# Designing a minibinder for a GatB/YqeY domain protein

The target is a GatB/YqeY domain protein from Actinomycetota: MSSLKTRLETDMKTALKSRDELVLNTLRMALTAVRTEEVSGKQARELDDAEVMKVIAKQAKQREEAAEAFEAAGRTESAARERAEEEVLGRYLPKALSEDELTAIVEEVFAAEGFSEPKQMGQAMKAVQAKVAGRADGKAVAALVKARLAS

The starting design is a 65-residue minibinder: MSREEQLEVFAERIQAGHDFLMFLYGLGIEDERFDRALEAMFDILLELDEELAIERAKNRREARQ

The predicted pose of the binder on its target:
């Protein structure tokens, strides 16, 4: 059995005992998505850690997109709920950089290279992406680099 | 009613019961039987989730044939 899947199951049972409804429901939905993938083919199978991680990442991305849609529609409480679920799922994605970690990488690169002007966007992106090594969405990296160049 | 529909109705009813017990927990009601019922209902929900995933996958394959 996948060690990541086992961790999800263990944490879900812990959430039940502590009556943490947000975590409980979020992890139950993630495990349902994993199981759906396990039975989607001709024969049932078990996903390995890499496959489970892909399912969790997709679930987290869906919450991010839903939160953005709710926010654009003025549905602030619904957006906040989606972001809370995304945060729970993010705890299981050790290869994904947190916002703080990505910001720290961007700050480190800017301090080391001295990027300060928008015309340096290409150079800054190249340097930051080398450190990120594919662990963050390129759109998120671009947004942070652009914001730092404009500040 | 198809097997998938029967499982969906069952899961909806068990979910409603689980939500009711969680609501009672939120009121501060403490009882060992309440705790056992909550855990038992959640275990049933997990079993129904499994059966639904399998049944839906089977129905999708049959629809393609």
């Amino acid at each position: 059995m996948s060690s990541l899947k086992t961790r999800l199951e263990t944490d879900m049972k812990t959430a039940l005992k502590s009556r943490d409804e947000l975590v409980l429901n979020t992890l139950r939905m993630a495990l349902t998505a994993v199981r759906t993938e396990e039975v989607s083919g001709k024969q049932a199978r078990e996903l390995d850690d890499a496959e489970v991680m892909k399912v969790i990442a997709k679930q987290a991305k869906q919450r991010e997109e839903a939160a953005e849609a709710f926010e654009a529609a003025g549905r602030t409480e619904s957006a906040a709920r989606e972001r809370a679920e995304e945060e729970v799922l993010g705890r299981y994605l050790p290869k994904a950089l947190s916002e703080d970690e990505l910001t720290a990488i961007v700050e480190e690169v800017f301090a080391a290279e001295g990027f300060s002007e928008p015309k340096q966007m290409g150079q800054a992106m190249k340097a930051v992406q080398a450190k990120v090594a594919g662990r963050a969405d390129g759109k998120a990296v671009a947004a942070l680099v652009k914001a730092r160049l404009a500040s | 009613m198809s097997r998938e529909e029967q499982l969906e109705v069952f899961a909806e009813r068990i979910q409603a019961g689980h939500d009711f017990l969680m609501f009672l927990y939120g009121l501060g009601i403490e009882d060992e039987r309440f705790d056992r019922a909550l855990e038992a209902m959640f275990d049933i929900l997990l079993e129904l989730d499994e059966e639904l995933a399998i049944e839906r996958a089977k129905n999708r394959r049959e629809a393609r044939q």

The site is mostly helical. Nonpolar target residues M12, L16 and L24 form a patch bordered by charged R19, E21 and R28, and the surface continues past T32, R35 and V39 into a loop. The binder lays two helices against it. All structures and effects described here come from computation, not from experiment.

## F42N

Q: True or false: F42N would cost the starting design some of its predicted binding?

A: True, binding is predicted to fall. F42, on the binder's second helix, rests against target M12, L16, L24 and R28. With asparagine, no reliable bound arrangement emerges. A small polar amide is probably a poor substitute for a ring covering nonpolar surface, and F42 stays.

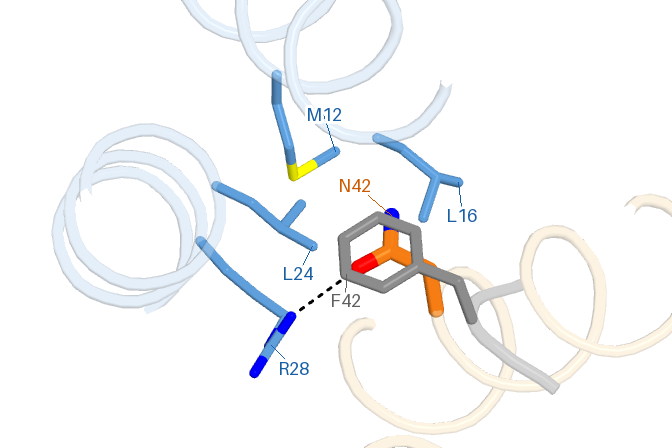
F42N beside target M12, L16, L24 and R28, with the old side chain gray, the new one orange and target residues blue. In every panel, a dashed line is a polar contact in that particular model; the text goes by what most predictions agree on, which may be fewer bonds.

## A11R

Q: Is the A11R variant worse at binding than the starting design?

A: Yes, it is predicted to be worse. A11, on the binder's first helix, has no lasting contact with the target, and the arginine variant cannot be placed with confidence. The contacts do not explain the loss. Alanine remains.

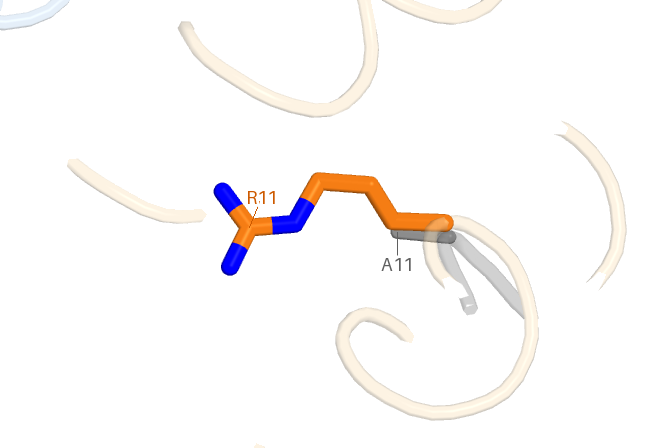
A11R, with no target residue near enough to be drawn.

## E39R

Q: Would E39R bind more weakly than the starting design, or more strongly?

A: More weakly, by prediction. E39 on the binder's second helix leans on target L16, whereas arginine leaves the binding mode uncertain. Reversing the charge may be unwelcome near positive target K17. The swap is dropped.

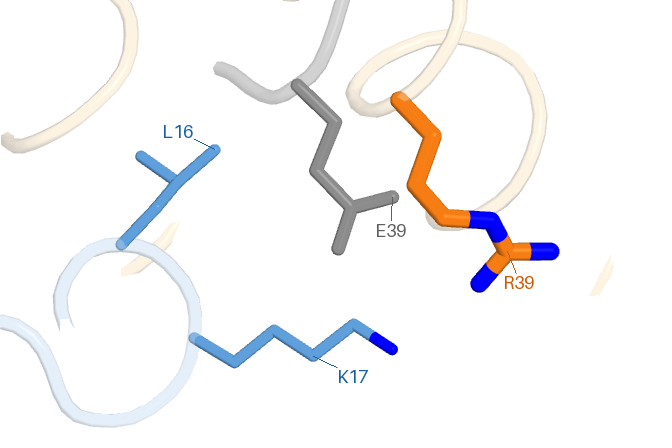
E39R with target L16 and K17.

## D49M

Q: In short, what is the expected effect of D49M?

A: It is expected to diminish binding. D49 on the binder's second helix forms a salt bridge with target R28 and a hydrogen bond with target T32. Methionine is suited to neither, which may be why no convincing complex is found. The starting design stands.

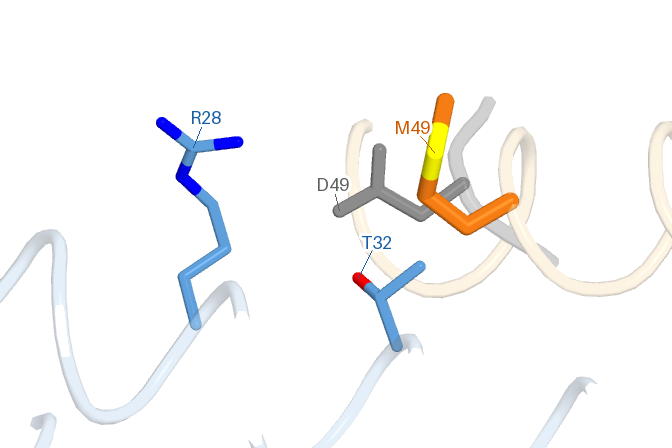
D49M with target R28 and T32.

## H18F

Q: Does H18F sacrifice binding strength?

A: No, predicted strength improves. H18 on the binder's first helix only grazes target L16 and L24, while phenylalanine settles against both. A fully nonpolar ring likely suits these leucines better. Elsewhere, binder D19 no longer sits near the like charge of target E21, and binder D49 loses its hydrogen bond to target T32. This variant becomes the best design so far.

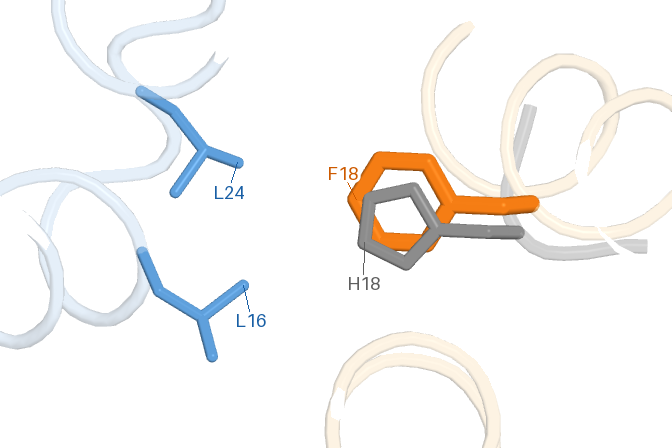
H18F with target L16 and L24.

## F42N on the H18F design

Q: With F18 in the binder, would F42N count as an affinity-maturing swap?

A: No, it sharply erodes predicted affinity. The ring that covers target M12, L16, L24 and R28 is gone, and the binder's placement is again doubtful. Binder F18 apparently cannot stand in for it, despite touching the same leucines. F42 is kept.

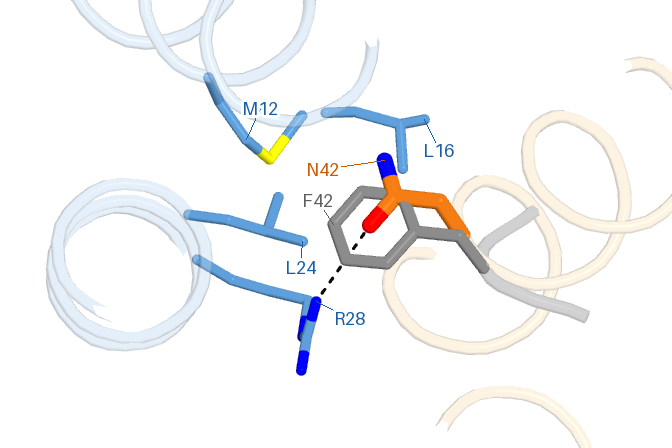
F42N with target M12, L16, L24 and R28.

## F42E

Q: True or false: F42E would cost the best design so far some binding?

A: True, and the predicted loss is large. Glutamate could in principle pair with target R28, but no trustworthy complex results. Replacing the ring with a charge beside target M12, L16 and L24 probably gives up nonpolar packing and makes the side chain costly to bury. The swap is discarded.

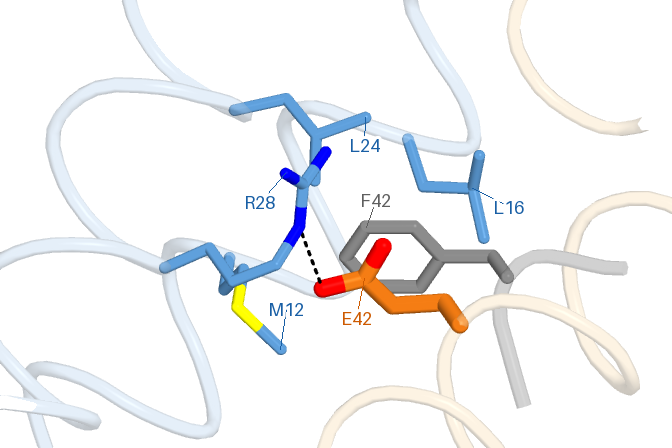
F42E with target M12, L16, L24 and R28.

## R61S

Q: Is the R61S variant worse at binding than the best design so far?

A: Yes, as modelled. R61, late in the binder's second helix, donates a hydrogen bond to the backbone of target G41. Serine holds no stable contact, presumably because it is too short to reach that loop. Arginine stays.

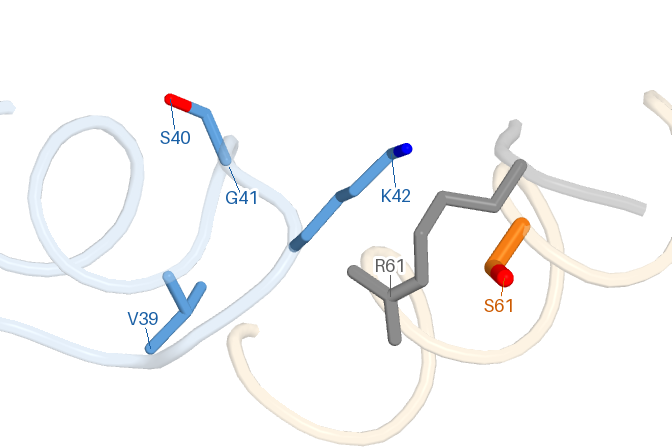
R61S with target V39, S40, G41 and K42.

## A11H

Q: Would A11H make binding weaker or stronger?

A: Weaker, the prediction says. Unlike alanine, histidine brushes target R28, but binder L45 stops packing against that arginine, and binder E39 loses a salt bridge it has in the H18F design with target K17. Since arginine also fares worse here, extra bulk may disturb the nearby fit. A11 is retained.

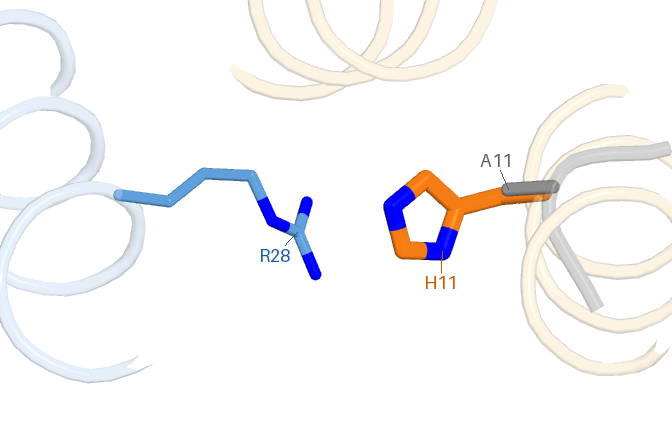
A11H with target R28.

## A53Y

Q: Briefly, what should we expect A53Y to do to binding?

A: It is expected to diminish binding greatly. A53 on the binder's second helix lightly touches target R35, T36 and V39. The tyrosine variant finds no dependable placement, which suggests that the ring is too large for the gap between the helices. The swap is left behind.

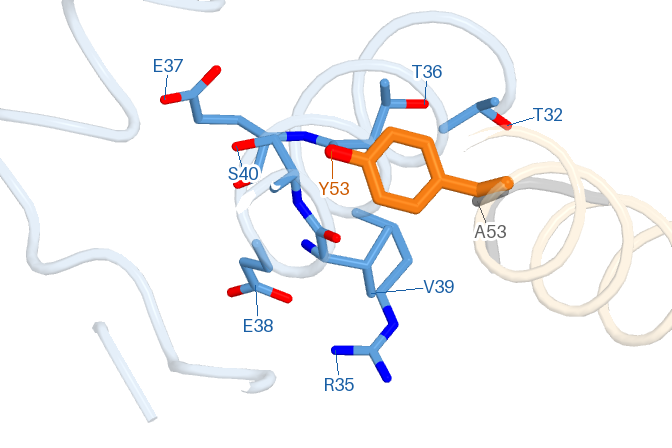
A53Y laid onto the earlier design's pose, with target T32, R35, T36, E37, E38, V39 and S40.

## A57M

Q: Does A57M sacrifice binding strength?

A: Yes, computed strength drops. A57 on the binder's second helix sits against target V39, and methionine keeps that contact while reaching target S40. Binder D49 regains its hydrogen bond to target T32, but binder E39 loses its salt bridge to target K17. The longer side chain may shift the helix, though these mixed changes give no clear cause. Alanine stays.

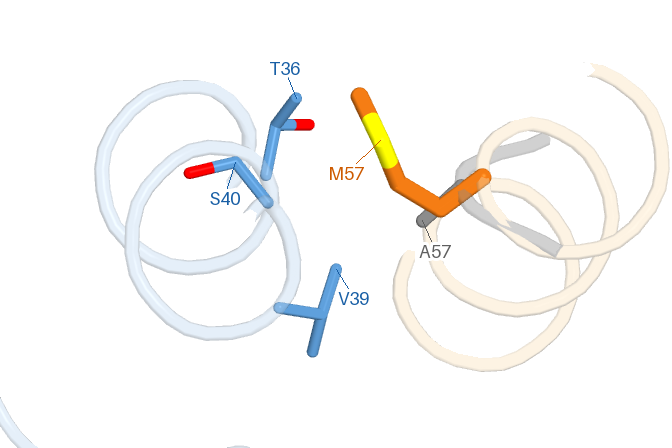
A57M with target T36, V39 and S40.

## G26K

Q: Would G26K be considered an affinity-maturing swap?

A: Yes, predicted affinity rises. G26 on the binder's first helix makes no persistent contact, whereas lysine forms a salt bridge with target E21. That pairing plausibly outweighs the return of binder D19 to the vicinity of the same negative charge. Lysine also generally favors a helix more than glycine does. H18F/G26K is now the best design so far.

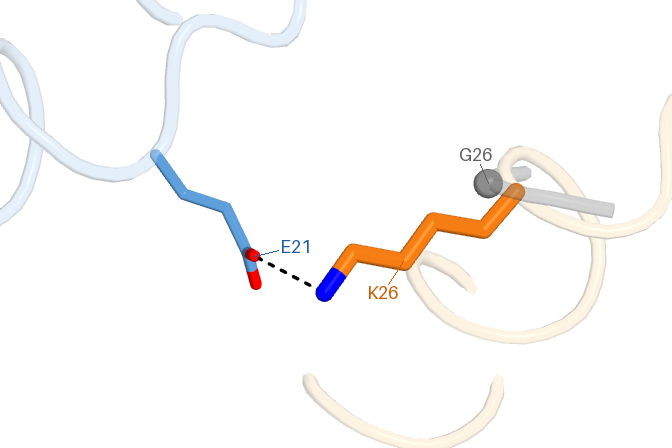
G26K with target E21.

## L38Y

Q: True or false: L38Y would cost the binder some of its hold on the target?

A: False; it is predicted to gain binding. L38 on the binder's second helix lies against target L16 and R19. Tyrosine preserves that packing and adds a hydrogen bond to the backbone of target L16, while E30 in the binder's loop gains a salt bridge with target R19. A ring with a polar tip seems well matched to this edge of the nonpolar patch. L38Y is carried forward.

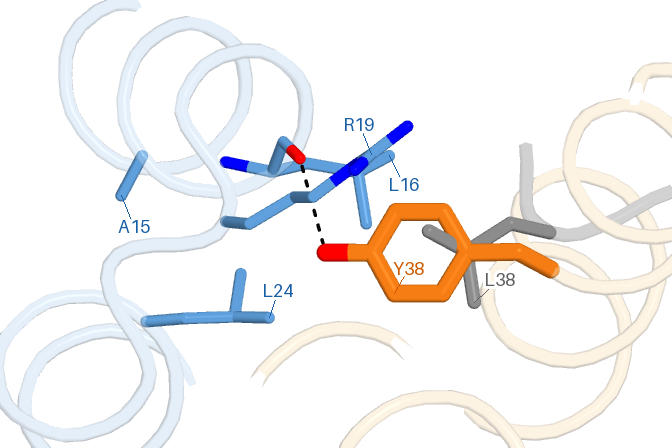
L38Y with target A15, L16, R19 and L24.

## A53D

Q: Is the A53D variant worse at binding than the best design so far?

A: Yes, it is computed to be worse. Where alanine only skims the target, aspartate forms a salt bridge with target R35 and both packs against and hydrogen-bonds to target T36. However, binder E50 loses its own bridge to that arginine. Aspartate may simply take over a neighbor's partner while forcing a charge into a tight space. A53 remains.

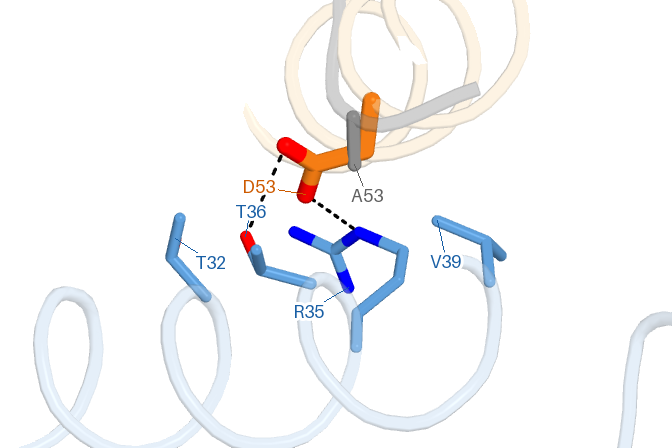
A53D with target T32, R35, T36 and V39.

## F42N on the H18F/G26K/L38Y design

Q: In this setting, would F42N bind more weakly or more strongly?

A: Far more weakly, by prediction. Asparagine touches target L16 and hydrogen-bonds to target R28, but the ring's packing against target M12 and L24 disappears. Binder D49 also loses its salt bridge to target R28. New packing, of binder L46 on target R28 and binder D49 on target T32, evidently does not compensate. Phenylalanine stays.

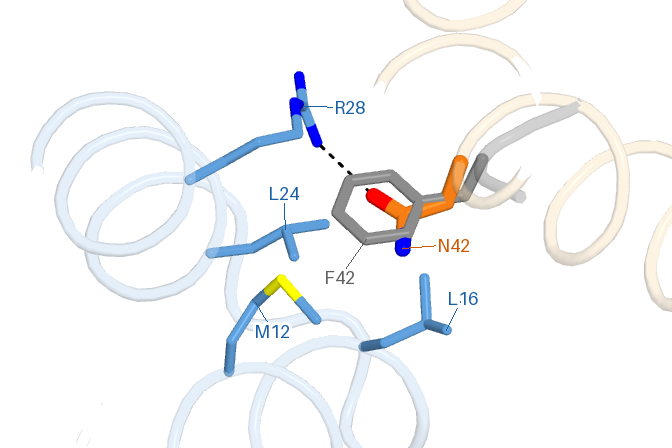
F42N among target M12, L16, L24 and R28.

## E50V

Q: What is the expected effect of E50V?

A: Binding is expected to weaken. E50 on the binder's second helix both lies along target R35 and pairs with its charge, and valine keeps only the packing. Binder I54 gains contact with target V39, while binder R61 loses its hydrogen bond to that residue's backbone. The lost polar bonds are the likely cost, and the swap is not kept.

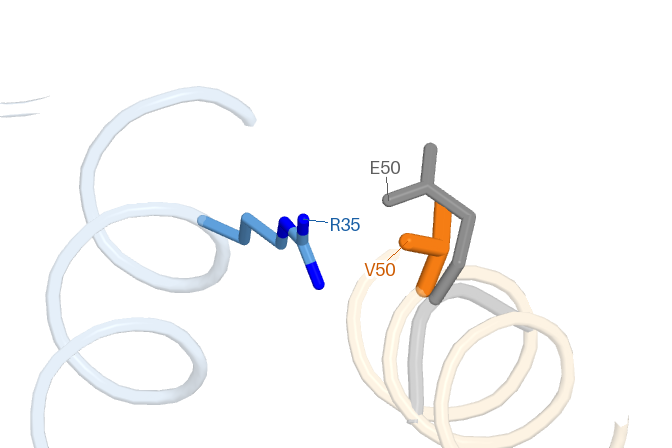
E50V with target R35.

## Y25D

Q: Does Y25D sacrifice binding strength?

A: No, predicted strength is roughly preserved. Y25 on the binder's first helix rests on target R19, and aspartate keeps that contact and adds a salt bridge. Binder E30 loses its bridge to the same arginine, and binder D19 is no longer close to target E21. One charge pair seems to replace another with little net effect, so Y25 is retained.

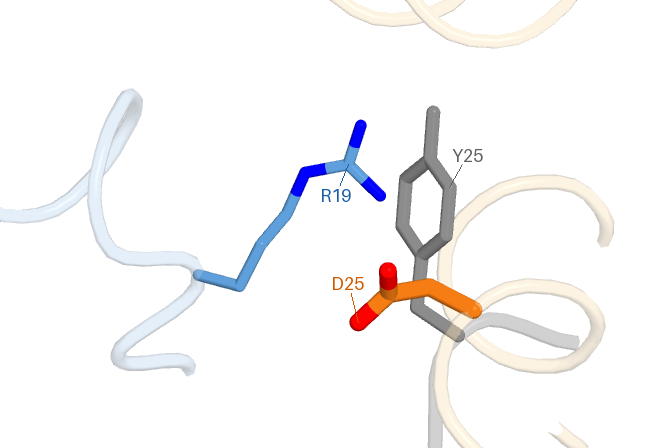
Y25D with target R19.

## H18F/G26K/L38Y

The best design overall, predicted to bind far better than the start, is H18F/G26K/L38Y: MSREEQLEVFAERIQAGFDFLMFLYKLGIEDERFDRAYEAMFDILLELDEELAIERAKNRREARQ

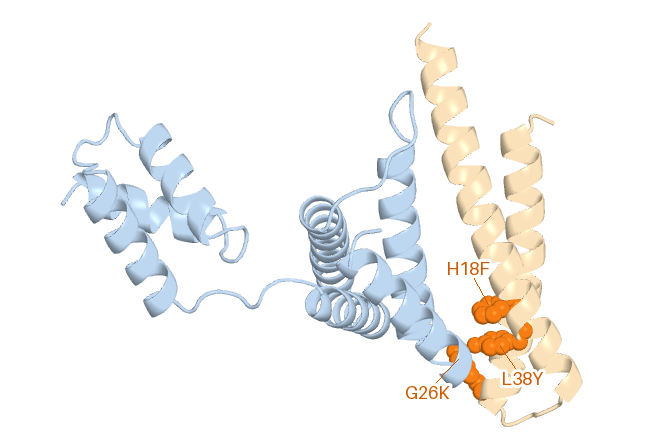
The whole final complex, with the target pale blue, the binder pale orange and the side chains of H18F/G26K/L38Y as orange spheres.

The predictions favor aromatic side chains on the target's nonpolar patch. Binder F42 covers target M12, L16 and L24, binder F18 joins it on the leucines, and binder Y38 combines packing with a hydrogen bond to the backbone of target L16.

Around that core, they favor complementary charges: binder K26 for target E21, binder D49 for target R28 and binder E50 for target R35. Binder R61 supplies the reach to bond with the backbone at the target's loop. Target R19 already pairs with binder E30 and D35, and tyrosine and aspartate serve about equally at binder position 25.

In the binder, the predictions argue against polar or charged replacements for F42, arginine at 39, nonpolar replacements for the acids at 49 and 50, and a short side chain at 61. At positions 11, 53 and 57 they prefer alanine to every larger residue tried, even those that add contacts.